# Redesigning a nanobody against a SnoaL-like domain: what each mutation does

The target is a SnoaL-like domain-containing protein, and the chain used here may be only one domain of it. SnoaL-like domains are small folds in which helices pack against a curved beta sheet. Every structure and every outcome described here is computed, not measured.

Target sequence: MCQATHDLSAIFDEHVADEFVAKDVAATMATMVAEPNVNHVPTMMGGVGGAALTEFYTNYFIGHWPEDTTISPVCRTVGADRVVDEMIMSFTHDIPMPAFLPNVAPTGRPVMLPVVVVMGIEGGKVAYERIYWDQASLLAQIGLLDDTELPITGAVQARKVLDQDLPANTLLSKPHTADE

The binder is a nanobody of 125 residues, and its residues are numbered sequentially along the chain, not by an antibody scheme.

Starting design: DVQLVESGGGLVQPGGSLRLSCAASGRTSGFEAPGWFRQAPGKAREFVVAIDGFGRIDDAVSLEGRFTISRDNAKNTVYLQINSLRPEDTAVYYCASSDAWIILNLAGENRYDYWGQGTLVTVSS

A model of the two together, with the target as the first chain:
Amino acid sequence: MCQATHDLSAIFDEHVADEFVAKDVAATMATMVAEPNVNHVPTMMGGVGGAALTEFYTNYFIGHWPEDTTISPVCRTVGADRVVDEMIMSFTHDIPMPAFLPNVAPTGRPVMLPVVVVMGIEGGKVAYERIYWDQASLLAQIGLLDDTELPITGAVQARKVLDQDLPANTLLSKPHTADE
Amino acid sequence: DVQLVESGGGLVQPGGSLRLSCAASGRTSGFEAPGWFRQAPGKAREFVVAIDGFGRIDDAVSLEGRFTISRDNAKNTVYLQINSLRPEDTAVYYCASSDAWIILNLAGENRYDYWGQGTLVTVSS
Repeated sequence: MCQATHDLSAIFDEHVADEFVAKDVAATMATMVAEPNVNHVPTMMGGVGGAALTEFYTNYFIGHWPEDTTISPVCRTVGADRVVDEMIMSFTHDIPMPAFLPNVAPTGRPVMLPVVVVMGIEGGKVAYERIYWDQASLLAQIGLLDDTELPITGAVQARKVLDQDLPANTLLSKPHTADE
Repeated sequence: DVQLVESGGGLVQPGGSLRLSCAASGRTSGFEAPGWFRQAPGKAREFVVAIDGFGRIDDAVSLEGRFTISRDNAKNTVYLQINSLRPEDTAVYYCASSDAWIILNLAGENRYDYWGQGTLVTVSS
């Protein structure tokens, strides 16, 4: 049976709401196919298949986001069988966050981060997700990566997504050493 | 940027009802997750009820379901229906909203970017 008329945006929204608002592992899995594939691209956290993803959501994702977390929309593109959603995530890193920062103790630092989610949908159910962000920026923002001589931006990259008129090419004038 | 104007406050008898309105103007993306807070004289501002960008509602358990939020997207307006009013409900009621469409803790007032000036509800004792 061909299901060309599913509202992919609504399916995306329900999946995300089950993860972040309801915090309900069973409800989250119910939005997905029997053998889904989830990958947090910079950390390779996630899983393949219903059992692996149930374990992932239970132990490493749902309930593992700082209480002050917000998700703000940027742009959503809906295709024939997938959704690409651009968003800004903001939080204070005050708890362990295994999906984004596996094995990293809380630093107390504020984070503002552009995130892109690619979600494939089959038969009205989530079949796969790939989640992308700039891990170098995240690590620099929490103080774990010394960006002194590296071409890395921090939270300003998220602000630049929201305000295209912020200065471009600022890394070209970055000091190379402390003697500059 | 986003401006919020509350209306509908006034003096009511115990057991009565009121409907408050909050009209938003300006950038519509700043009204994705509106909510209601209140502040009684001499007390901290407290959460009443909110709705997120997905239509999920969270309300203060202590208010026993007497406070209902609804919205009219065509008018960029949210409403607070207050039933079975009690003297302890006397407060200034504030509308708040956020640029975010998901706020993990809807009761967290520091998650809201825009605030109205408030409308006073007085319940006679």

The site on the target has three parts. A helix contributes Asp13, Val16, Ala17, Phe20 and Val21. A strand contributes Thr70, Ile71, Ser72, Pro73 and Arg76. Loops contribute Lys23 and the stretch from Trp65 to Thr69. The surface is therefore mixed: greasy patches around Phe20, Val21 and Ile71, with acidic groups at Asp13, Glu67 and Asp68.

In the starting design, CDR3 does most of the work. The backbones of Trp101 and Ile102 hydrogen-bond to target Ile71, and that of Leu104 to target Thr69. Asn105 hydrogen-bonds to Glu67, and Arg111 forms a salt bridge with Asp68. From CDR2, Phe54 sits against Asp13 and Ala17, and Arg56 against Val21. This design is the first parent.

## 1. I102L

Ile102 lies in the middle of CDR3, facing the target's strand, and here it becomes leucine. Following I102L, this binder is predicted to bind the target more weakly. In the parent, Ile102 rests on target Ile71 and pairs with it through a backbone hydrogen bond. The position of Leu102 is not modelled with confidence, so its contacts are unknown. The two side chains are isomers of equal size and similar greasiness, and nothing in the contacts explains the loss. The parent stays as it was.

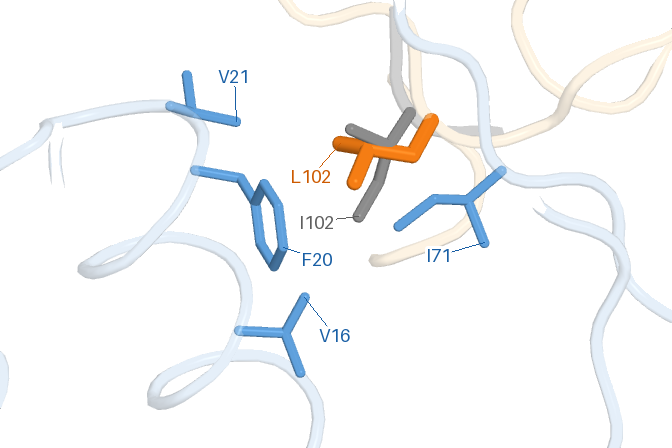
Close-up of I102L, with the old side chain in gray, the new one in orange and target residues including Phe20 and Ile71 in blue. In every panel, a dashed line is a polar contact in that particular model; some don't hold up in repeat predictions, and the text doesn't count them.

## 2. R56D

Arg56 is a CDR2 residue beside the target's helix, and the mutation to aspartate replaces a long basic side chain with a short acidic one. The affinity flag predicted for R56D is down. Arg56 lies against target Val21 in the parent, while Asp56 has no reliably predicted placement. A likely reason is reach: arginine has a long carbon chain to lay against valine, and aspartate has very little. The mutation is not kept.

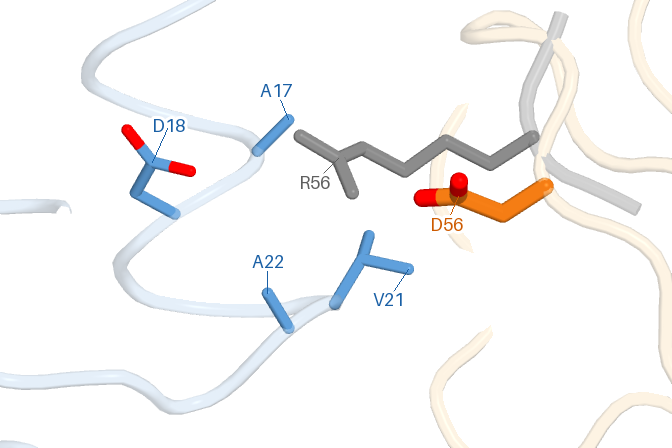
Close-up of R56D, with target residues Ala17, Asp18, Val21 and Ala22 drawn.

## 3. R56K

The same CDR2 position now receives lysine, which keeps the positive charge and most of the length. Variant R56K is annotated as affinity-preserving, by prediction. The parent's Arg56 touches target Val21; the model does not settle where Lys56 goes. The result fits the idea that a long, basic side chain is what matters here, since lysine resembles arginine in both respects. With no gain predicted, the parent keeps Arg56.

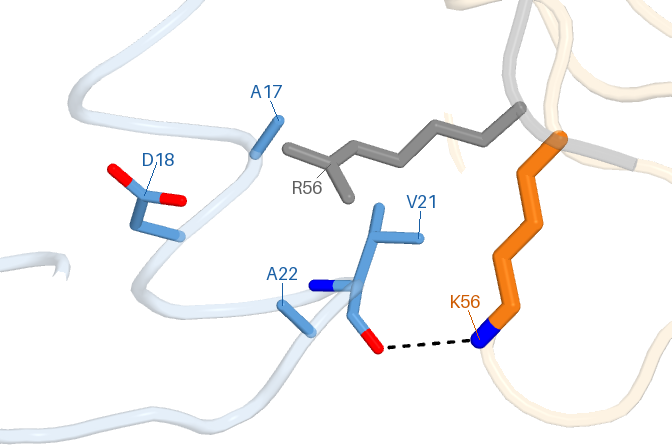
Close-up of R56K, with target residues Ala17, Asp18, Val21 and Ala22 drawn.

## 4. L104F

Leu104 sits in CDR3 between the target's helix and its loop, and the mutation swaps it for the larger, aromatic phenylalanine. L104F appears, in the predictions, to have no real effect on binding to the target. Leu104 contacts target Phe20 and Thr69, and its backbone hydrogen-bonds to Thr69. Phe104 is not placed confidently, so whether it keeps those contacts is open. Both side chains are hydrophobic, which may be why the swap is tolerated. The parent is unchanged.

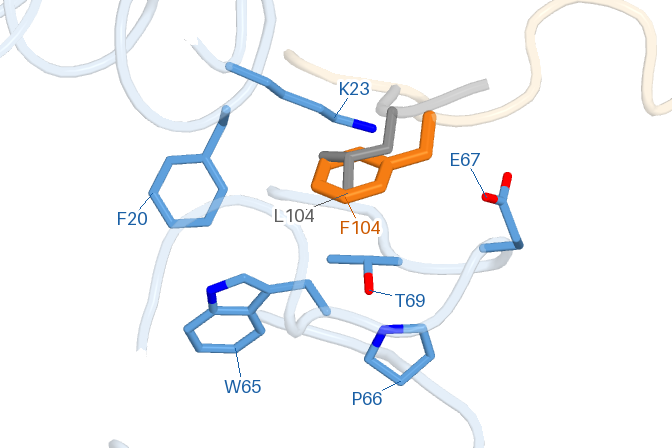
Close-up of L104F, with target residues including Phe20, Trp65 and Thr69 drawn.

## 5. R111L

Arg111, near the end of CDR3, faces the target's acidic loop, and the mutation to leucine removes its charge. R111L was evaluated for its effect on binding to the target, and the predicted call is strongly favorable. This is surprising on paper, because the parent's Arg111 makes a salt bridge with target Asp68 and Leu111 cannot. Leucine still lies against Asp68 and adds a contact with Thr70. One inference is that a compact, uncharged side chain suits this spot better than a long charged one, though the contacts alone do not prove it. R111L is carried forward, and the design with Leu111 is the new parent.

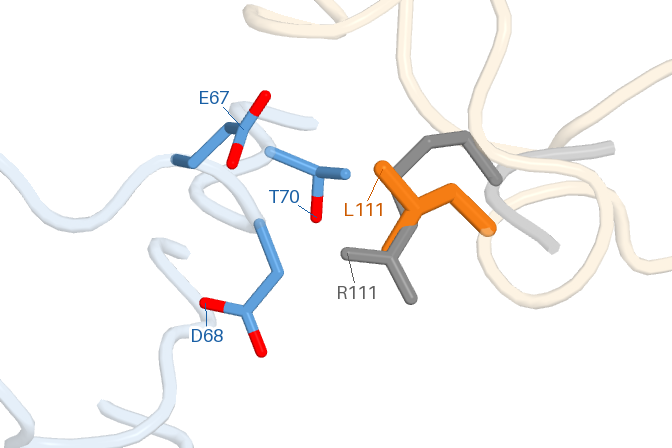
Close-up of R111L, with target residues Glu67, Asp68 and Thr70 drawn.

## 6. L111W

Position 111 is mutated again, this time from leucine to the much bulkier tryptophan. Swapped into the parent, the L111W change is predicted to impair binding to the target severely. Leu111 touches target Asp68 and Thr70; for Trp111 the model gives no dependable position. Size is the plainest suspect, as tryptophan is far larger than leucine and may not fit in the same space. Leu111 stays.

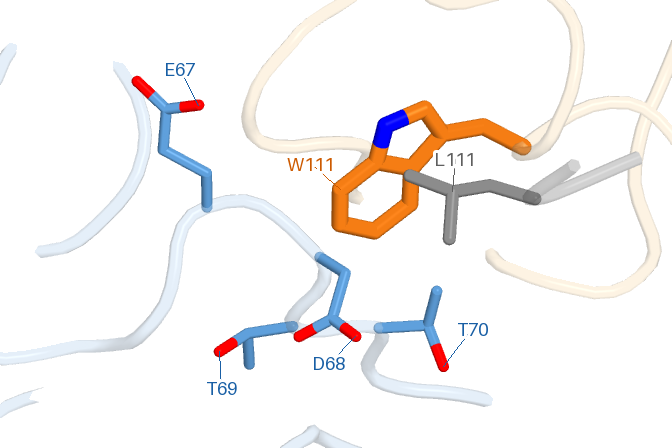
Close-up of L111W, with target residues Glu67, Asp68, Thr69 and Thr70 drawn.

## 7. I103F

Ile103 is a CDR3 residue next to the target's strand, and phenylalanine takes its place. Following I103F, this binder is expected to bind the target more weakly. The local contact survives, since both Ile103 and Phe103 lie against target Thr70. The change shows up next door, where the binder's Trp101 no longer packs against target Ile71. The larger aromatic ring may disturb its neighbors in the loop. The parent keeps Ile103.

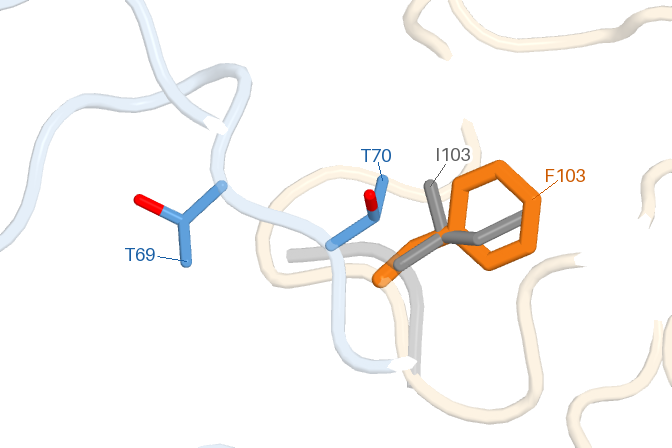
Close-up of I103F, with target residues Thr69 and Thr70 drawn.

## 8. G108L

Gly108 is in the later part of CDR3, near the target's acidic loop, and the mutation gives it a leucine side chain. The predicted affinity flag for G108L is up. Glycine, with no side chain, makes no lasting contact with the target here. Leu108 rests against Glu67 and Asp68, and the binder's Ile102 also gains a contact with Phe20. The added hydrophobic surface probably fills space that glycine leaves empty. G108L is carried forward, so the new parent has both Leu108 and Leu111.

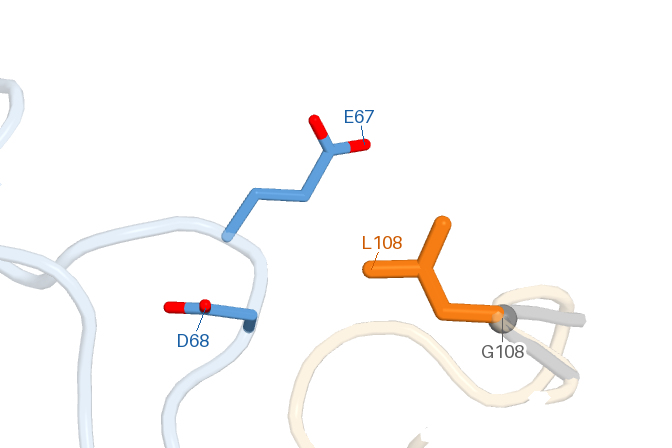
Close-up of G108L, with target residues Glu67 and Asp68 drawn.

## 9. I102L and I103V

Two neighboring CDR3 residues change together: Ile102 to leucine and Ile103 to valine. The double variant is annotated as affinity-lowering, again by prediction. Yet the listed contacts are the same before and after. Residue 102 still packs on target Phe20 and Ile71 and keeps its backbone hydrogen bond to Ile71, and residue 103 still touches Thr70. The contacts therefore don't account for the drop, and this pair cannot say which mutation is responsible. Neither is kept.

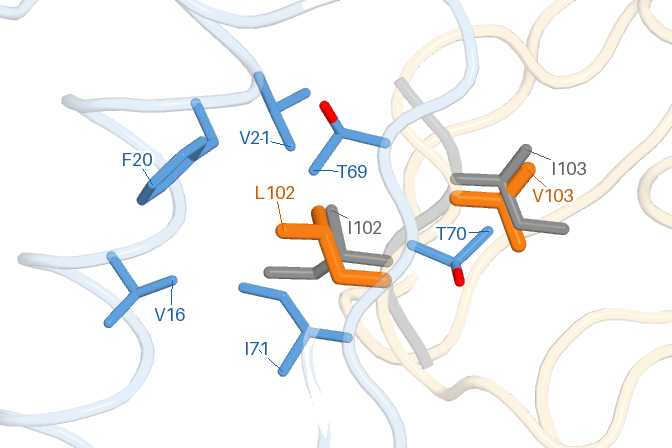
Close-up of I102L and I103V, with target residues including Phe20, Thr70 and Ile71 drawn.

## 10. I102L

Here I102L is made alone in the parent that carries Leu108 and Leu111. I102L appears to leave predicted binding to the target about the same. Leu102 reproduces what Ile102 does, touching Phe20 and Ile71 and keeping the backbone hydrogen bond to Ile71, while the binder's Leu104 picks up a contact with Glu67. Similar size and hydrophobicity plausibly make the two interchangeable in this context. It also suggests that the loss in the previous design came from I103V or from the combination. The parent keeps Ile102.

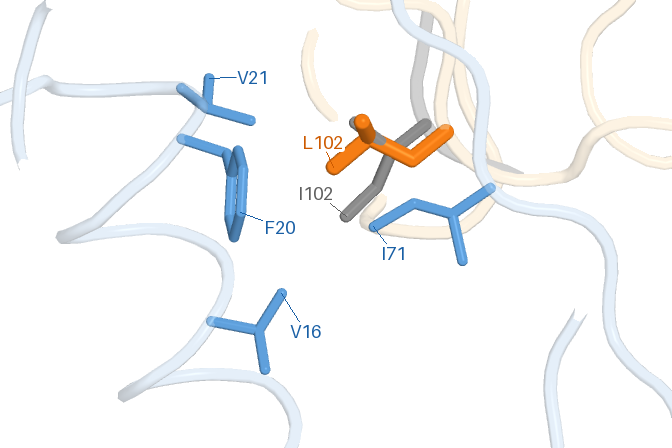
Close-up of I102L, with target residues Val16, Phe20, Val21 and Ile71 drawn.

## 11. L104K

Leu104 returns, now mutated to lysine, which puts a positive charge in the middle of CDR3. L104K was evaluated for its effect on binding to the target, and the predicted call is strongly unfavorable. Leu104 packs on target Phe20, Trp65 and Thr69 and holds a backbone hydrogen bond to Thr69. Lys104 loses all of this and only touches Glu67. Contacts also vanish elsewhere: Ile102 with Phe20, the Asn105 hydrogen bond to Glu67, and Leu108 with Glu67. A charged side chain is a poor match for the greasy surface of Phe20 and Trp65. Leu104 stays.

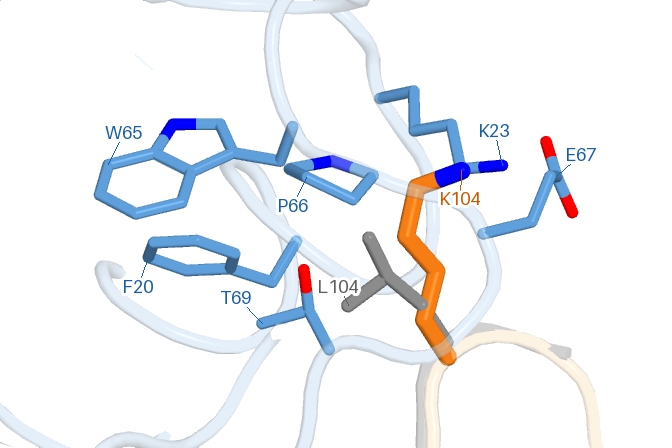
Close-up of L104K, with target residues including Phe20, Trp65, Glu67 and Thr69 drawn.

## 12. L111T

Leu111 becomes threonine, which is smaller and more polar. Swapped into the parent, the L111T change is predicted to impair binding to the target. Thr111 still reaches Asp68 and Thr70, so the direct contacts look unchanged, but the binder's Ile102 loses its contact with Phe20. Threonine offers less hydrophobic surface than leucine, which may be part of the cost. The parent keeps Leu111.

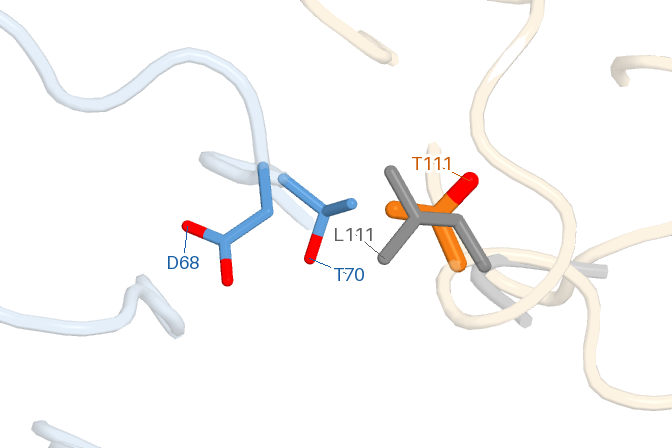
Close-up of L111T, with target residues Asp68 and Thr70 drawn.

## 13. R56K and W101R

Two mutations arrive together: R56K in CDR2, and W101R in CDR3, where Trp101 sits over the target's strand. Following R56K and W101R, this binder is predicted to bind the target more strongly. Lys56 touches Val21 just as Arg56 did. Trp101 packs on Ile71 and Pro73; Arg101 gives up that packing but gains a salt bridge with target Asp13, and the backbone hydrogen bond to Ile71 remains. There is some cost, with Arg101 close to the like-charged Arg76 and Leu108 no longer touching Glu67. Opposite charges at 101 and Asp13 may explain the gain. R56K alone was neutral in an earlier parent, which points toward W101R, but W101R is not tested alone. Both mutations are carried forward into the new parent.

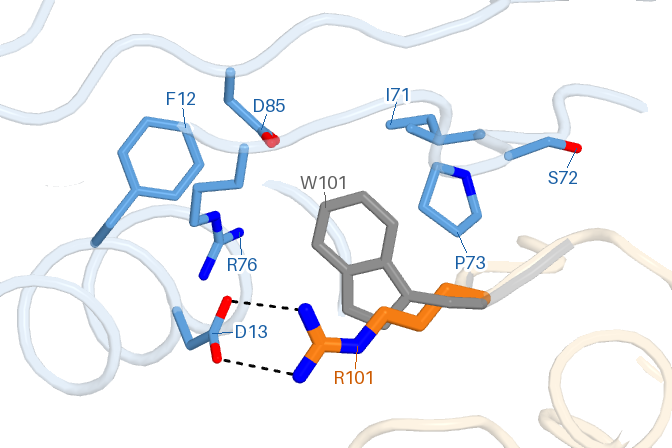
Close-up of W101R, with target residues including Asp13, Ile71, Pro73 and Arg76 drawn.

## 14. I102L

The same isoleucine-to-leucine change is made in the parent with Lys56 and Arg101. The predicted affinity flag for I102L is flat. Leu102 again matches Ile102, with contacts to Phe20 and Ile71 and the backbone hydrogen bond to Ile71. Two small contacts appear elsewhere, Phe54 with Val16 and Leu104 with Lys23, without a predicted benefit. The close likeness of the two side chains is again the simplest reading. Ile102 is retained.

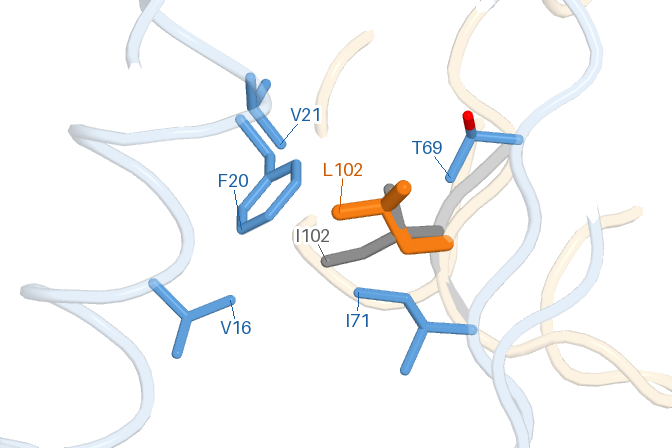
Close-up of I102L, with target residues including Phe20, Val21 and Ile71 drawn.

## 15. T28S

Thr28 is in CDR1, away from the main contacts, and serine replaces it. Variant T28S is annotated as affinity-preserving in the predictions. Neither Thr28 nor Ser28 makes a lasting contact with the target. Serine keeps the hydroxyl and loses only a methyl group, so a small change far from the interface would be expected to matter little. The parent is unchanged.

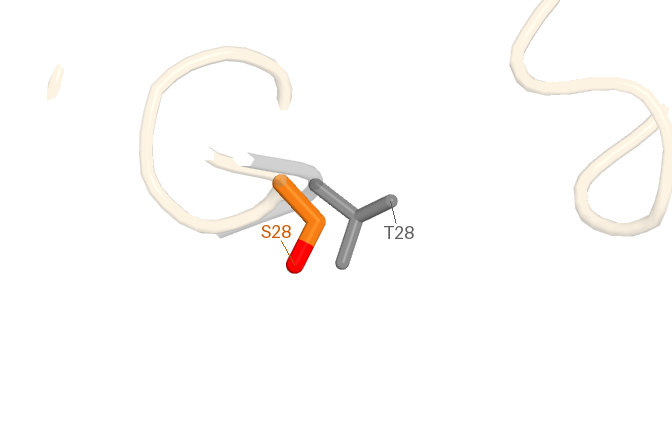
Close-up of T28S, with no target residue close enough to be drawn.

## 16. A33S and F54Y

This design pairs A33S in CDR1 with F54Y in CDR2, each adding a hydroxyl group. Together, A33S and F54Y appear to impair predicted binding to the target badly. Residue 33 has no steady contact with the target either way. Tyr54 keeps the contacts of Phe54 with Asp13 and Ala17 and adds Val16. The damage is in CDR3, where Ile102 loses its contacts with Phe20 and Ile71 and its backbone hydrogen bond, despite new contacts from Asp52 and Ile103. The loop seems to have shifted, but the pair does not show which mutation causes it. Neither is kept.

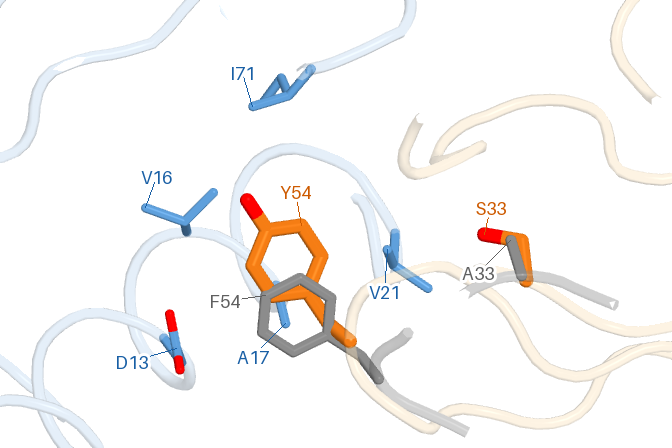
Close-up of F54Y and A33S, with target residues including Asp13, Val16, Ala17 and Ile71 drawn.

## 17. R101K and L111T

Two CDR3 positions change: Arg101 to lysine and Leu111 to threonine. R101K and L111T were evaluated together for their effect on binding to the target, and the predicted call is unfavorable. Lys101 retains the salt bridge with Asp13 and the backbone hydrogen bond to Ile71, and Thr111 still touches Asp68 and Thr70. There are even gains, as the Lys56 side chain hydrogen-bonds to the backbone of Val21 and Leu108 touches Glu67. The contacts do not explain the loss. L111T alone was unfavorable in an earlier parent, so it may contribute here, while R101K remains unresolved. The parent keeps Arg101 and Leu111.

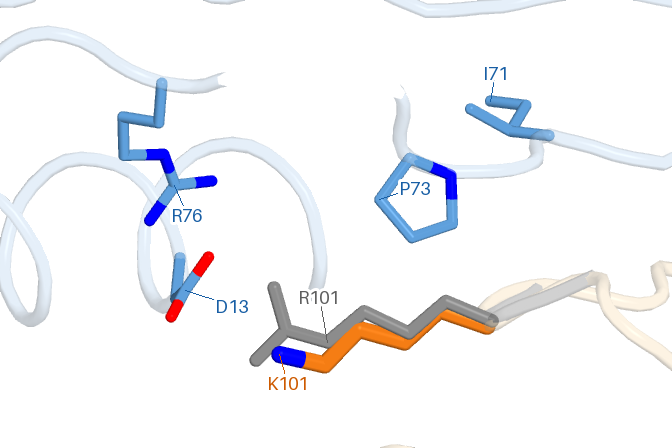
Close-up of R101K, with target residues Asp13, Ile71, Pro73 and Arg76 drawn.

## 18. F54Y and N105H

F54Y in CDR2 is now combined with N105H in CDR3, where Asn105 faces the target's Glu67. Swapped into the parent, the F54Y and N105H changes are predicted to impair binding to the target severely. Tyr54 gains a hydrogen bond to Asp13 and still packs on Asp13 and Ala17, but the salt bridge from Arg101 to that same Asp13 disappears. Asn105 hydrogen-bonds to Glu67 through both side chain and backbone, whereas His105 only packs against it. Losing these polar links probably outweighs the one gained, though the two mutations cannot be separated. Neither is kept.

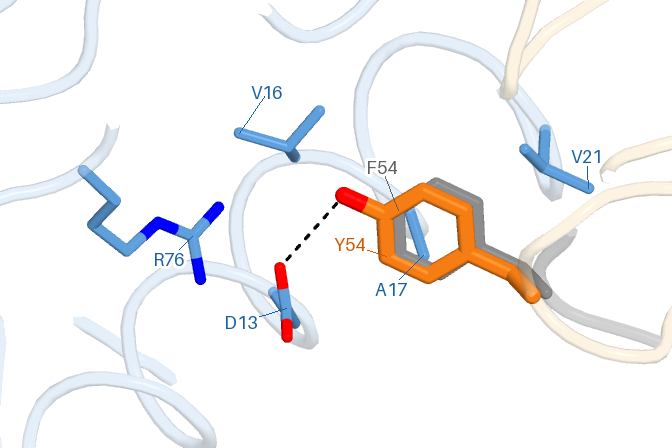
Close-up of F54Y, with target residues including Asp13, Ala17 and Arg76 drawn.

## The final design

The best design is the parent that came out of design 13. It differs from the starting nanobody by R56K, W101R, G108L and R111L, and its predicted binding is far better than the start's.

Final design: DVQLVESGGGLVQPGGSLRLSCAASGRTSGFEAPGWFRQAPGKAREFVVAIDGFGKIDDAVSLEGRFTISRDNAKNTVYLQINSLRPEDTAVYYCASSDARIILNLALENLYDYWGQGTLVTVSS

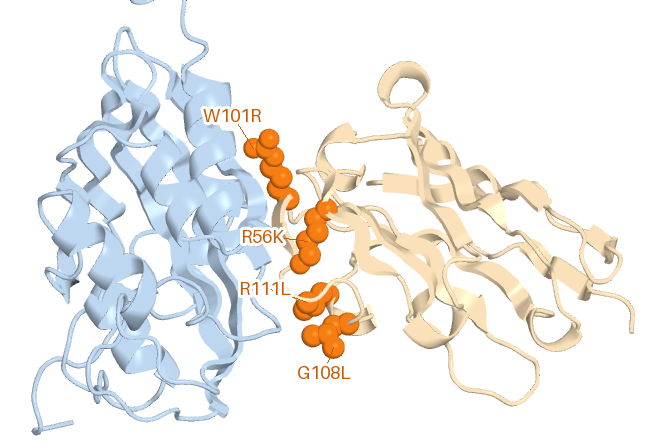
The whole final complex, with the target in pale blue, the binder in pale orange and the side chains that differ from the start as orange spheres.

## What this target wants from a binder

The predictions favor a CDR3 that lies along the target's strand and loop, held by backbone hydrogen bonds to Ile71, Thr69 and Glu67. Hydrophobic side chains suit the middle of that loop. Position 104 accepts leucine or phenylalanine against Phe20 and Trp65 but not lysine. Position 102 takes isoleucine, with leucine about equal in the later parents though worse in the original one. Position 103 is best left as isoleucine: phenylalanine is unfavorable, and valine is suspect from a double mutant.

Near the acidic loop, the predictions favor leucine at both 108 and 111. At 111, arginine, threonine and tryptophan all do worse, so the advice is medium size and no charge, even beside Asp68. A nearby acidic residue does not guarantee that a basic partner will help.

Asp13 is where a positive charge looks useful, through arginine at 101, although that evidence comes from a paired change. At 56, a long basic side chain is favored over aspartate, with arginine and lysine about equal. Phenylalanine at 54 and asparagine at 105 are worth keeping. Both designs with tyrosine at 54 fare far worse, but each carries a second mutation, so the warning against it is a cautious one, as is the warning against histidine at 105.